# Designing a minibinder against ribosomal protein uL22

The target is large ribosomal subunit protein uL22.

Target sequence: MEVKAVSKWVRTGPRKLRKYADLVRNEPISRARGLLHVHPSPAAKALLKALDSAVANAENNHNLDVEDLRIKALMVDGAMKIPRLKPRARGRADRFYHRSCHITVVVTDEA

Starting binder sequence: SPEREEDLRLQRKGFDMFVEAFLAIKEAYRNGEISREEYERKKRLYAEIMEDFGEELPESDDYRELYDEYKGRLERLMQ

Modelled complex:
């Protein structure tokens, strides 16, 4: 059985998120959570939150045991850059862009 | 403080898990389970993640010493 969670509009660049996704994608969930938990990076924290949402969905809505779960898919998709105006002195606004991502986590109890 | 000491203990445990994950990759390579190209990619990935630790950890002598210890261990394993 496959259980999915999607974290949309995560305010972290896709390159850094993919690095942490690559770190944990082929690991048991308990190890993946530990590796992400101890890393201070905001990207690691965002990925951990998405993983925990998928695990909680599997436990709460599908009555699956965490120890039987593994990561089937962990995808990071770049989202549209969001232009932001940053106020400065009166009459000036600097334009800059924030990157955002969508994180998709699929966990499964099957081989 | 007790809180600071607990944080350092948890960080050491996290570094241990990180090094053990790399050791498993090294063993997979030795056993022919992953290609040389995949092993070299994993080495670069782990080196980059290790450098992120150095950028993101609190700036204190205790964290710096812990970081240097584990960075050195990882580098030796990659040789």
């Amino acid at each position: 059985m496959e259980v999915k969670a999607v974290s949309k509009w995560v305010r972290t660049g896709p390159r850094k998120l993919r690095k942490y996704a690559d770190l944990v994608r082929n690991e048991p969930i308990s190890r993946a959570r530990g590796l992400l938990h101890v890393h201070p990076s905001p990207a690691a924290k965002a990925l951990l939150k998405a993983l925990d949402s998928a695990v909680a969905n599997a436990e709460n809505n599908h009555n699956l045991d965490v120890e039987d779960l593994r990561i089937k898919a962990l995808m990071v998709d770049g989202a549209m850059k969001i232009p932001r105006l940053k106020p400065r002195a009166r009459g000036r606004a600097d334009r800059f862009y924030h990157r955002s991502c969508h994180i998709t986590v699929v966990v499964t109890d099957e081989a | 403080s007790p809180e600071r000491e607990e944080d350092l203990r948890l960080q050491r445990k996290g570094f241990d898990m990180f090094v053990e994950a790399f050791l498993a990759i090294k063993e997979a390579y030795r056993n022919g389970e992953i290609s040389r190209e995949e092993y070299e990619r994993k080495k670069r990935l782990y080196a980059e993640i290790m450098e992120d630790f150095g950028e993101e950890l609190p700036e204190s002598d205790d964290y710096r010493e812990l970081y240097d210890e584990y960075k050195g261990r990882l580098e030796r394993l990659m040789q």

Nothing here was measured: every structure and every effect on binding is a computed prediction.

1. How does a mutant with R41E, D52E and F53V, all in the binder's second helix, compare with the starting design, our first baseline? It is predicted to bind worse. Glu41 gives up the arginine's faint contact with target Asp22. Glu52 keeps the salt bridge to target Lys19 but not the hydrogen bond to Tyr20, and Val53 lies against target Val38 and His39, whereas phenylalanine met His39 and Pro40. Other contacts shift in both directions, including the loss of binder Glu56's salt bridge to target Lys16. The baseline stays.

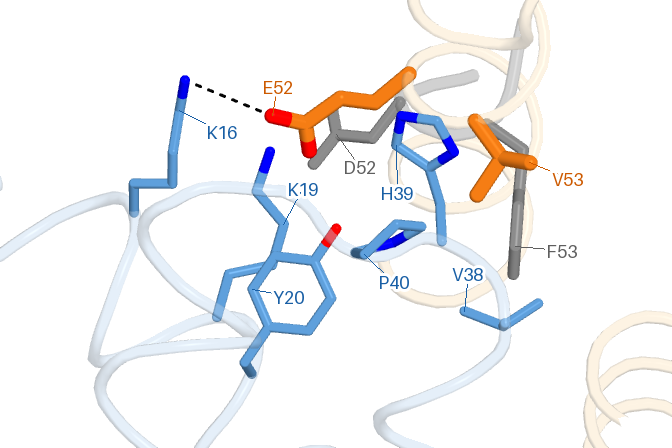
D52E and F53V, with old side chains in gray and new ones in orange, near target Lys19, Tyr20, Val38, His39 and Pro40 in blue. Throughout, dashed lines are the polar contacts of just the one model drawn; the text goes by what most predictions agree on, which may be fewer bonds.

2. What follows from L10V, D52A and E56H? A large predicted loss follows, and the binder can no longer be placed reliably. Binder Leu10 has no lasting contact, but Asp52 and Glu56 form salt bridges with target Lys19 and Lys16, respectively. Removing both acids opposite this basic patch is a plausible cause. None of the substitutions is kept.

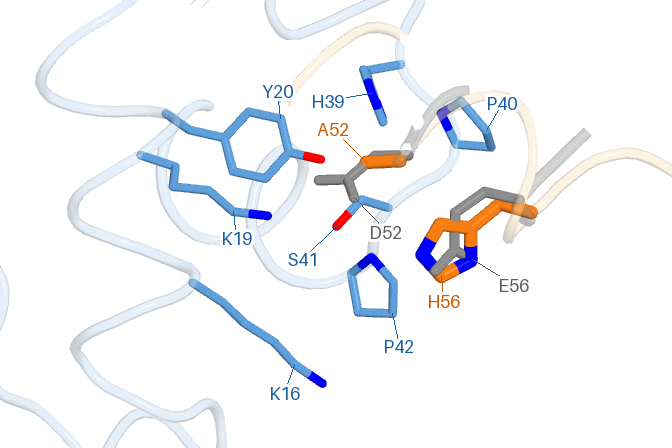
E56H and D52A near target Lys16, Lys19, Tyr20 and Pro40.

3. How does the binder fare with G14N, F18I and D52E? Predicted binding is sharply reduced, and the bound arrangement is uncertain. In the binder's first helix, Gly14 grazes target Val38 and Phe18 rests on target Leu35. Asparagine may crowd the space beside glycine, and branched isoleucine may fit less well than the ring, but neither effect can be separated from D52E. The starting design is retained.

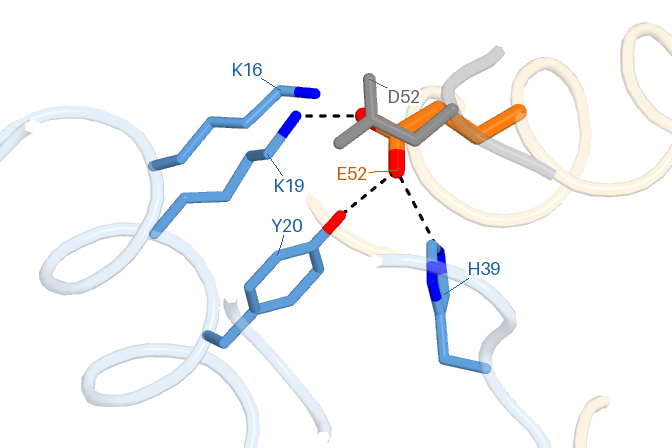
D52E with target Lys16, Lys19, Tyr20 and His39.

4. What is the effect of Q11H, L45F and Y46M? The set is predicted to be strongly deleterious and is dropped. In the baseline, binder Leu45 sits against Lys19, Asp22 and Leu23 of a target helix, Tyr46 also covers target Leu23, and Gln11 only brushes target Val38. Reshaping the neighbors at 45 and 46 could spoil the fit between helices, although the mutant gives no dependable complex to check.

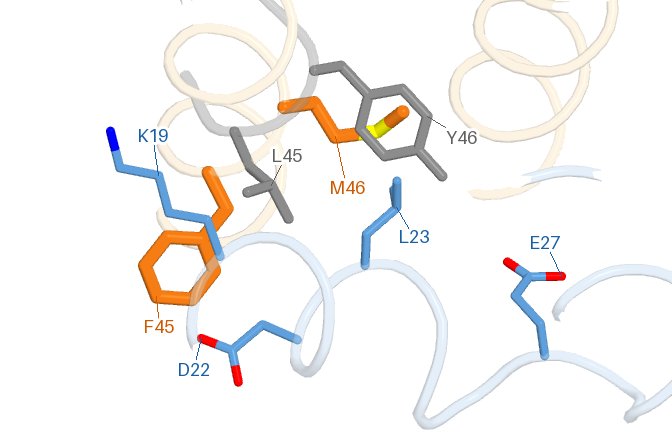
L45F and Y46M beside target Lys19, Asp22, Leu23 and Glu27.

5. Do L10P, Y46N and F53L help or hurt? They are predicted to be very harmful, leaving the binder without a clear position. Proline tends to break helices and may disturb the first one. Asparagine and leucine offer less surface than the aromatic rings they replace, which cover target Leu23 and the target's His39–Pro40 loop, respectively. The baseline is unchanged.

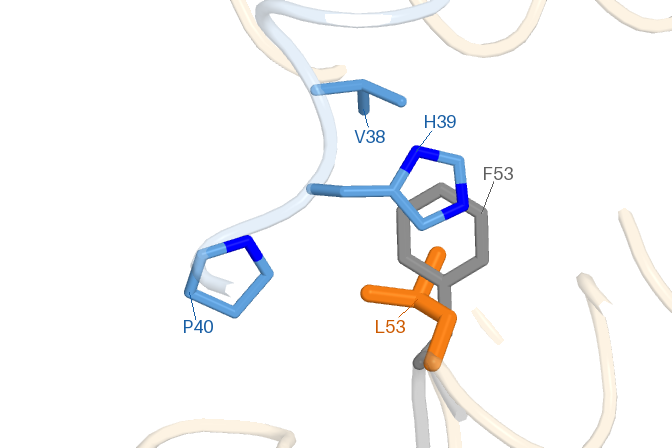
F53L next to target Val38, His39 and Pro40.

6. What happens with L45R, Y46F and D52R? The mutant is predicted to bind far worse, has no trustworthy placement and is discarded. Binder Leu45 and Asp52 both contact target Lys19, so arginines here would bring positive charge toward a lysine while removing a salt bridge. Y46F preserves the ring that meets target Leu23, and its own effect cannot be read from this combination.

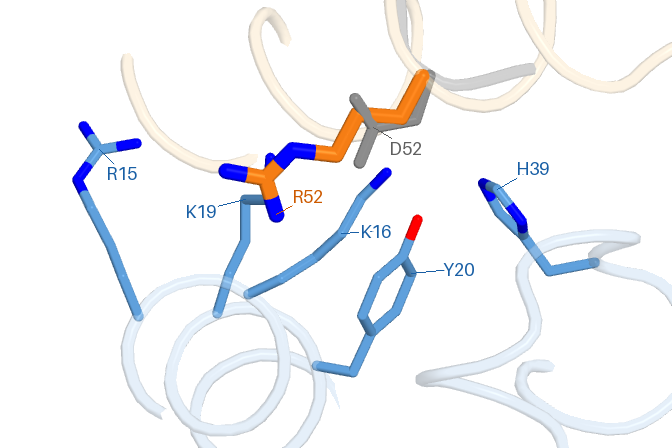
D52R, with the mutant laid onto the baseline's pose, near target Arg15, Lys16, Lys19 and Tyr20.

7. Where do G14F, E48D and D52E leave the design? They bring a large predicted loss and an unresolved binding mode, so the baseline holds. A phenyl ring at binder position 14 may not fit where glycine already skims target Val38. The other substitutions keep their charge but alter their reach toward target Lys19, which binder Glu48 touches lightly and Asp52 holds in a salt bridge.

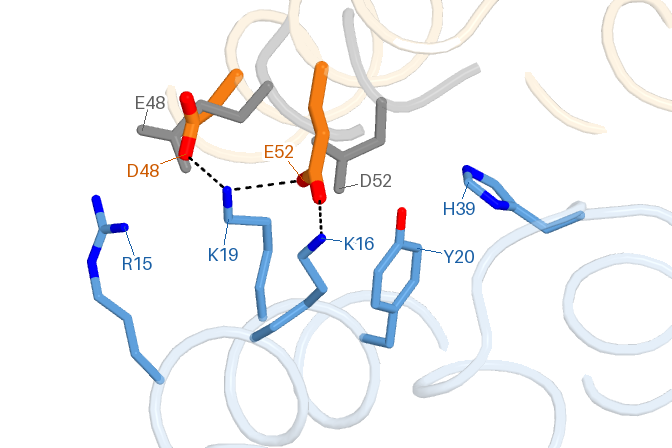
D52E and E48D near target Arg15, Lys16, Lys19 and Tyr20.

8. What do A21V, I49T and D52E do? Predicted binding is greatly reduced, with no convincing complex, and the mutant is set aside. Binder Ile49 nestles among target Lys19, Tyr20 and Leu23, and a smaller, polar threonine probably fills that spot poorly. Valine also adds bulk where binder Ala21 just reaches target Arg31 and Leu35. D52E again comes with other changes, so its share is unknown.

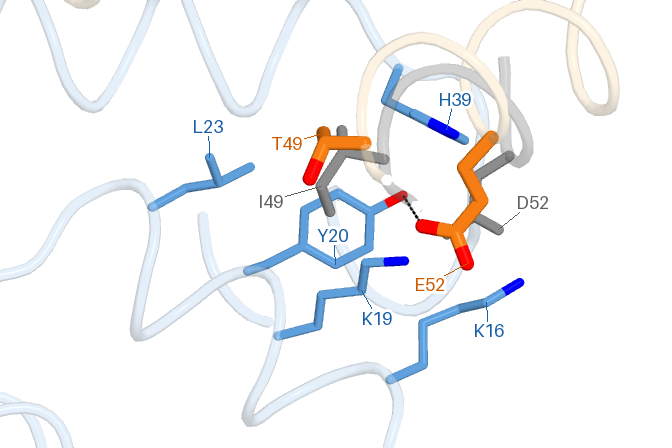
D52E and I49T with target Lys19, Tyr20, Leu23 and His39.

9. How does a mutant carrying L10K, M17L and E56Y perform? It is predicted to bind better. Lys10 now brushes target Val38, and Leu17 adds target Leu35 to methionine's contact with Gly34. Tyr56 gives up the salt bridge to target Lys16 but extends along the target loop from Pro40 and Ser41 to Pro42. The added nonpolar contact may outweigh both that bridge and binder Leu57's lost contact with target Pro40. This mutant becomes the baseline.

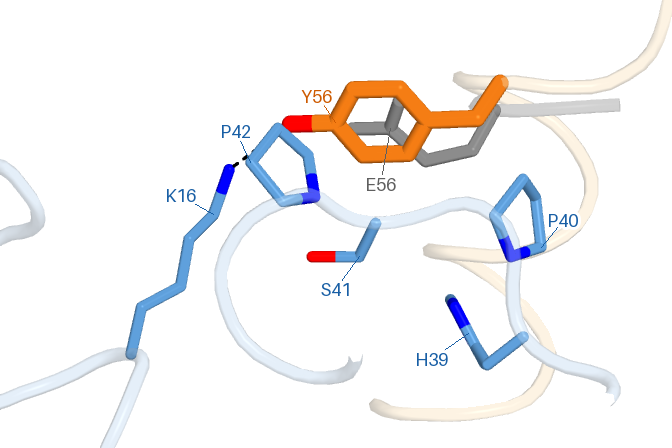
E56Y beside target Lys16, Pro40, Ser41 and Pro42.

10. What comes of adding A21K, F53V and Y56D? Predicted binding is improved, and all three are carried forward. Where alanine met target Leu35, Lys21 lies along target Leu23 and forms a salt bridge with Glu27. Val53 and Asp56 cover less of the target loop than the rings did, both settling on His39, to which the aspartate hydrogen-bonds. Binder Ile49 and Asp52 lose hydrogen bonds, but Lys10 gains contact with target His37, and Gln11 bonds to the backbone of target Val38. The first helix seems to take on more of the interface.

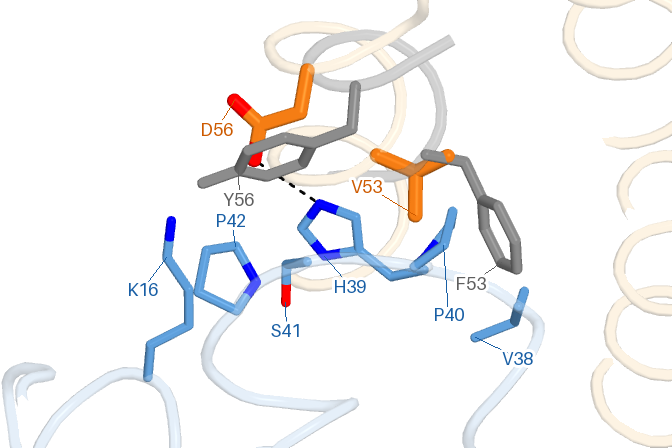
Y56D and F53V near target Val38, His39, Pro40 and Ser41.

11. How do Q11F, E20P and I49M affect this baseline? They are predicted to be highly deleterious, with no reliable docking, and are not adopted. Phenylalanine cannot make Gln11's hydrogen bond to the backbone of target Val38. Proline removes Glu20's salt bridge to target Arg31 and may kink the first helix, while methionine changes the shape presented to target Lys19 and Leu23. Any of these could contribute.

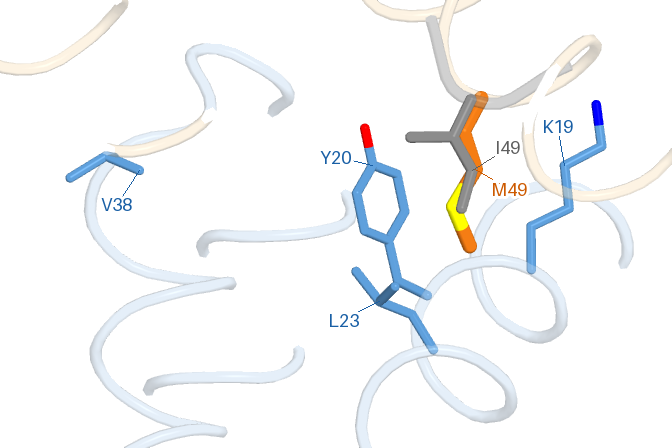
I49M among target Lys19, Tyr20, Leu23 and Val38.

12. What if K10L, L17M and K21A return the first helix to its starting sequence? The result is a large predicted loss. Leu10 leaves target His37, Met17 loses target Leu35, and Ala21 meets that leucine in place of target Leu23 and Glu27. Salt bridges from binder Glu20 and Glu48 disappear too. Val53 and Asp56 thus appear to need the revised first helix, which is kept.

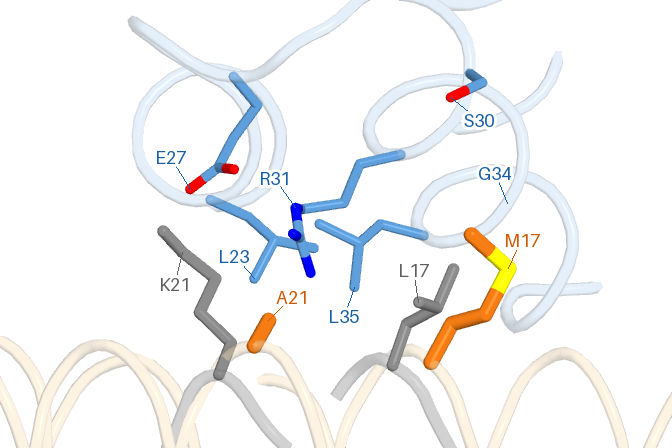
L17M and K21A with target Leu23, Glu27, Arg31, Gly34 and Leu35.

13. What is the outcome of K21R, L45D and D56E? The mutant is predicted to bind much worse and is rejected. Arg21 keeps the salt bridge to target Glu27, and Glu56 trades a hydrogen bond to target His39 for links to Lys16 and Ser41. Asp45, however, loses leucine's contacts with target Lys19 and Asp22. Lost packing and repulsion between the aspartates are a reasonable explanation, though L45D is not tested alone.

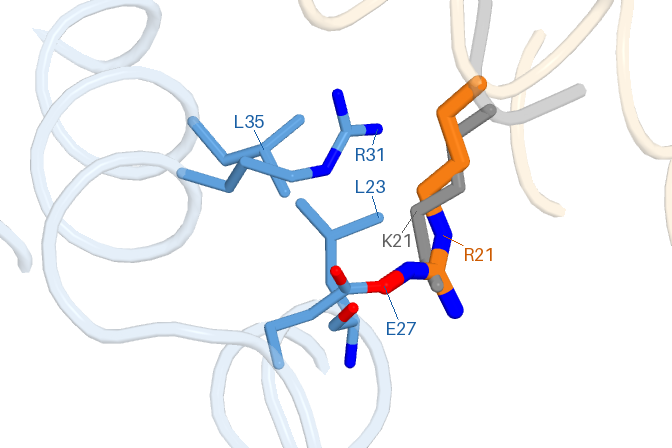
K21R near target Leu23, Glu27, Arg31 and Leu35.

14. How does the design respond to K43R, Y46F and D52E? It shows a predicted gain, making this mutant the baseline. Position 43 stays clear of the target, and Phe46 covers target Leu23 as tyrosine did. Glu52 keeps the salt bridge to target Lys19 but loses contact with Lys16, and binder Lys21 and Ile49 also shed some packing. The contacts do not explain the gain. Still, D52E and Y46F both appeared in earlier losses, so a losing combination need not condemn each member.

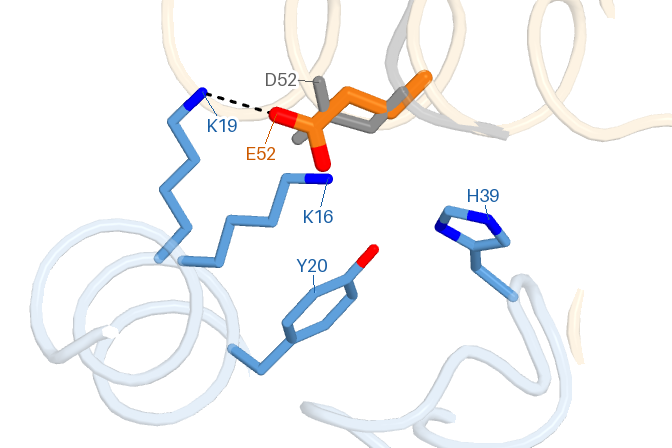
D52E beside target Lys16, Lys19, Tyr20 and His39.

15. Do E48M, V53F and D56L raise or lower predicted binding? It is greatly reduced, and the baseline stands. Met48 touches target Lys19 without the salt bridge, and Leu56 exchanges the hydrogen bond to target His39 for contact with Pro40 and Ser41. Phe53 spreads over target Val38 to Pro40, while binder Lys10 loses target His37 and binder Phe15 and Phe18 lose target Val38. Extra bulk at the loop may cost the first helix its seating.

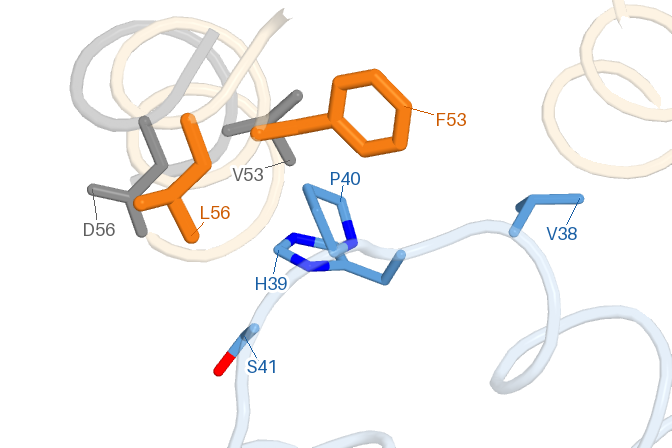
V53F and D56L with target Val38, His39, Pro40 and Ser41.

16. What about K10R, F15Y and E52D? Together they are predicted to be harmful and are not kept. Arg10 still meets target His37, Tyr15 still rests on target Val38, and Asp52 still pairs with target Lys19, so the contacts offer no explanation. A preference for glutamate at 52 in this setting would agree with mutant 14, but neither comparison isolates it.

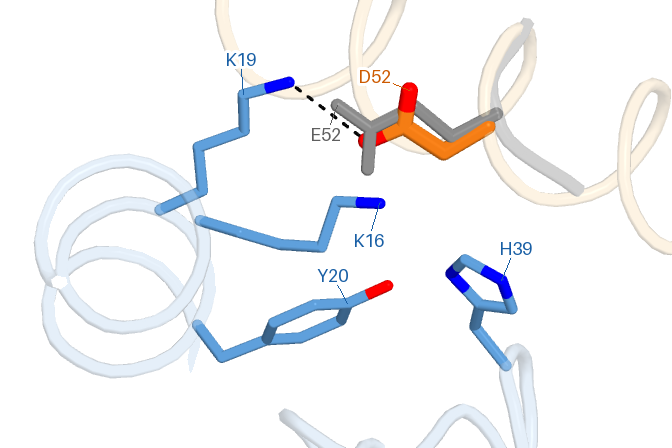
E52D near target Lys16, Lys19, Tyr20 and His39.

17. What results from Q11N, F15L and L17K? There is a large predicted loss, and the binder's position becomes uncertain. Shorter asparagine may not reach the backbone of target Val38, and leucine offers that valine less surface than phenylalanine does. Lysine puts a positive charge where Leu17 lies against target Arg31, Gly34 and Leu35, probably a poor match for a basic and nonpolar patch. The baseline remains.

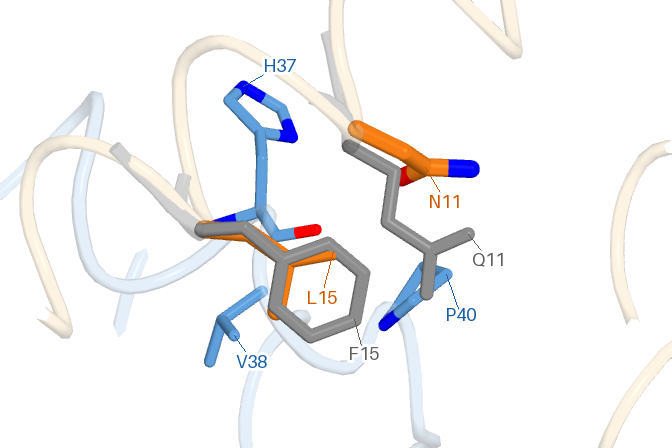
Q11N and F15L, with the mutant superimposed on the baseline's pose, near target His37, Val38 and Pro40.

18. How do L17Q, L45R and E48R fare? They are predicted to be strongly deleterious and are left out. Gln17 hydrogen-bonds to the backbone of target Leu35 but loses Gly34, and Arg45 adds a salt bridge to target Asp22. Arg48 only grazes target Lys19, with which glutamate was paired. The new polar links apparently do not compensate, perhaps because both arginines sit beside that lysine.

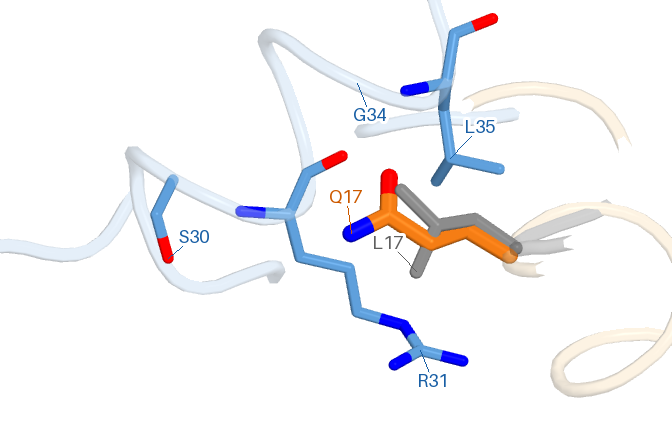
L17Q beside target Ser30, Arg31, Gly34 and Leu35.

The best design is mutant 14, which is predicted to bind far better than the start. It carries L10K, M17L, A21K, K43R, Y46F, D52E, F53V and E56D.

Final sequence: SPEREEDLRKQRKGFDLFVEKFLAIKEAYRNGEISREEYERKRRLFAEIMEEVGEDLPESDDYRELYDEYKGRLERLMQ

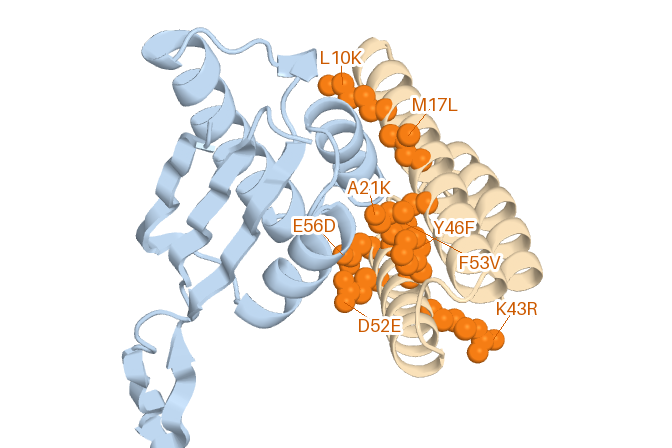
The whole final complex, with the target in pale blue, the binder in pale orange and side chains that differ from the start as orange spheres.

Against this target, the predictions favor a nonpolar center shared between two binder helices. Leu17 covers target Gly34 and Leu35, Phe15 and Phe18 meet target Val38, and Leu45, Phe46 and Ile49 lie along the target helix from Lys19 to Leu23. Around it they favor complementary charges: acids at binder 48 and 52 for target Lys19, an acid at 20 for target Arg31, and bases at 21 and 41 for target Glu27 and Asp22. Along target His37 to His39, the preferred combination is binder Lys10, a hydrogen-bonding Gln11, and compact Val53 and Asp56, the last pair only alongside the revised first helix.

The predictions disfavor combinations that put proline in the first helix, a larger residue at 14, polar or charged side chains at 17, 45 or 49, or positive charge opposite target Lys19. Because every mutant changes several residues, these preferences are inferred from groups of substitutions.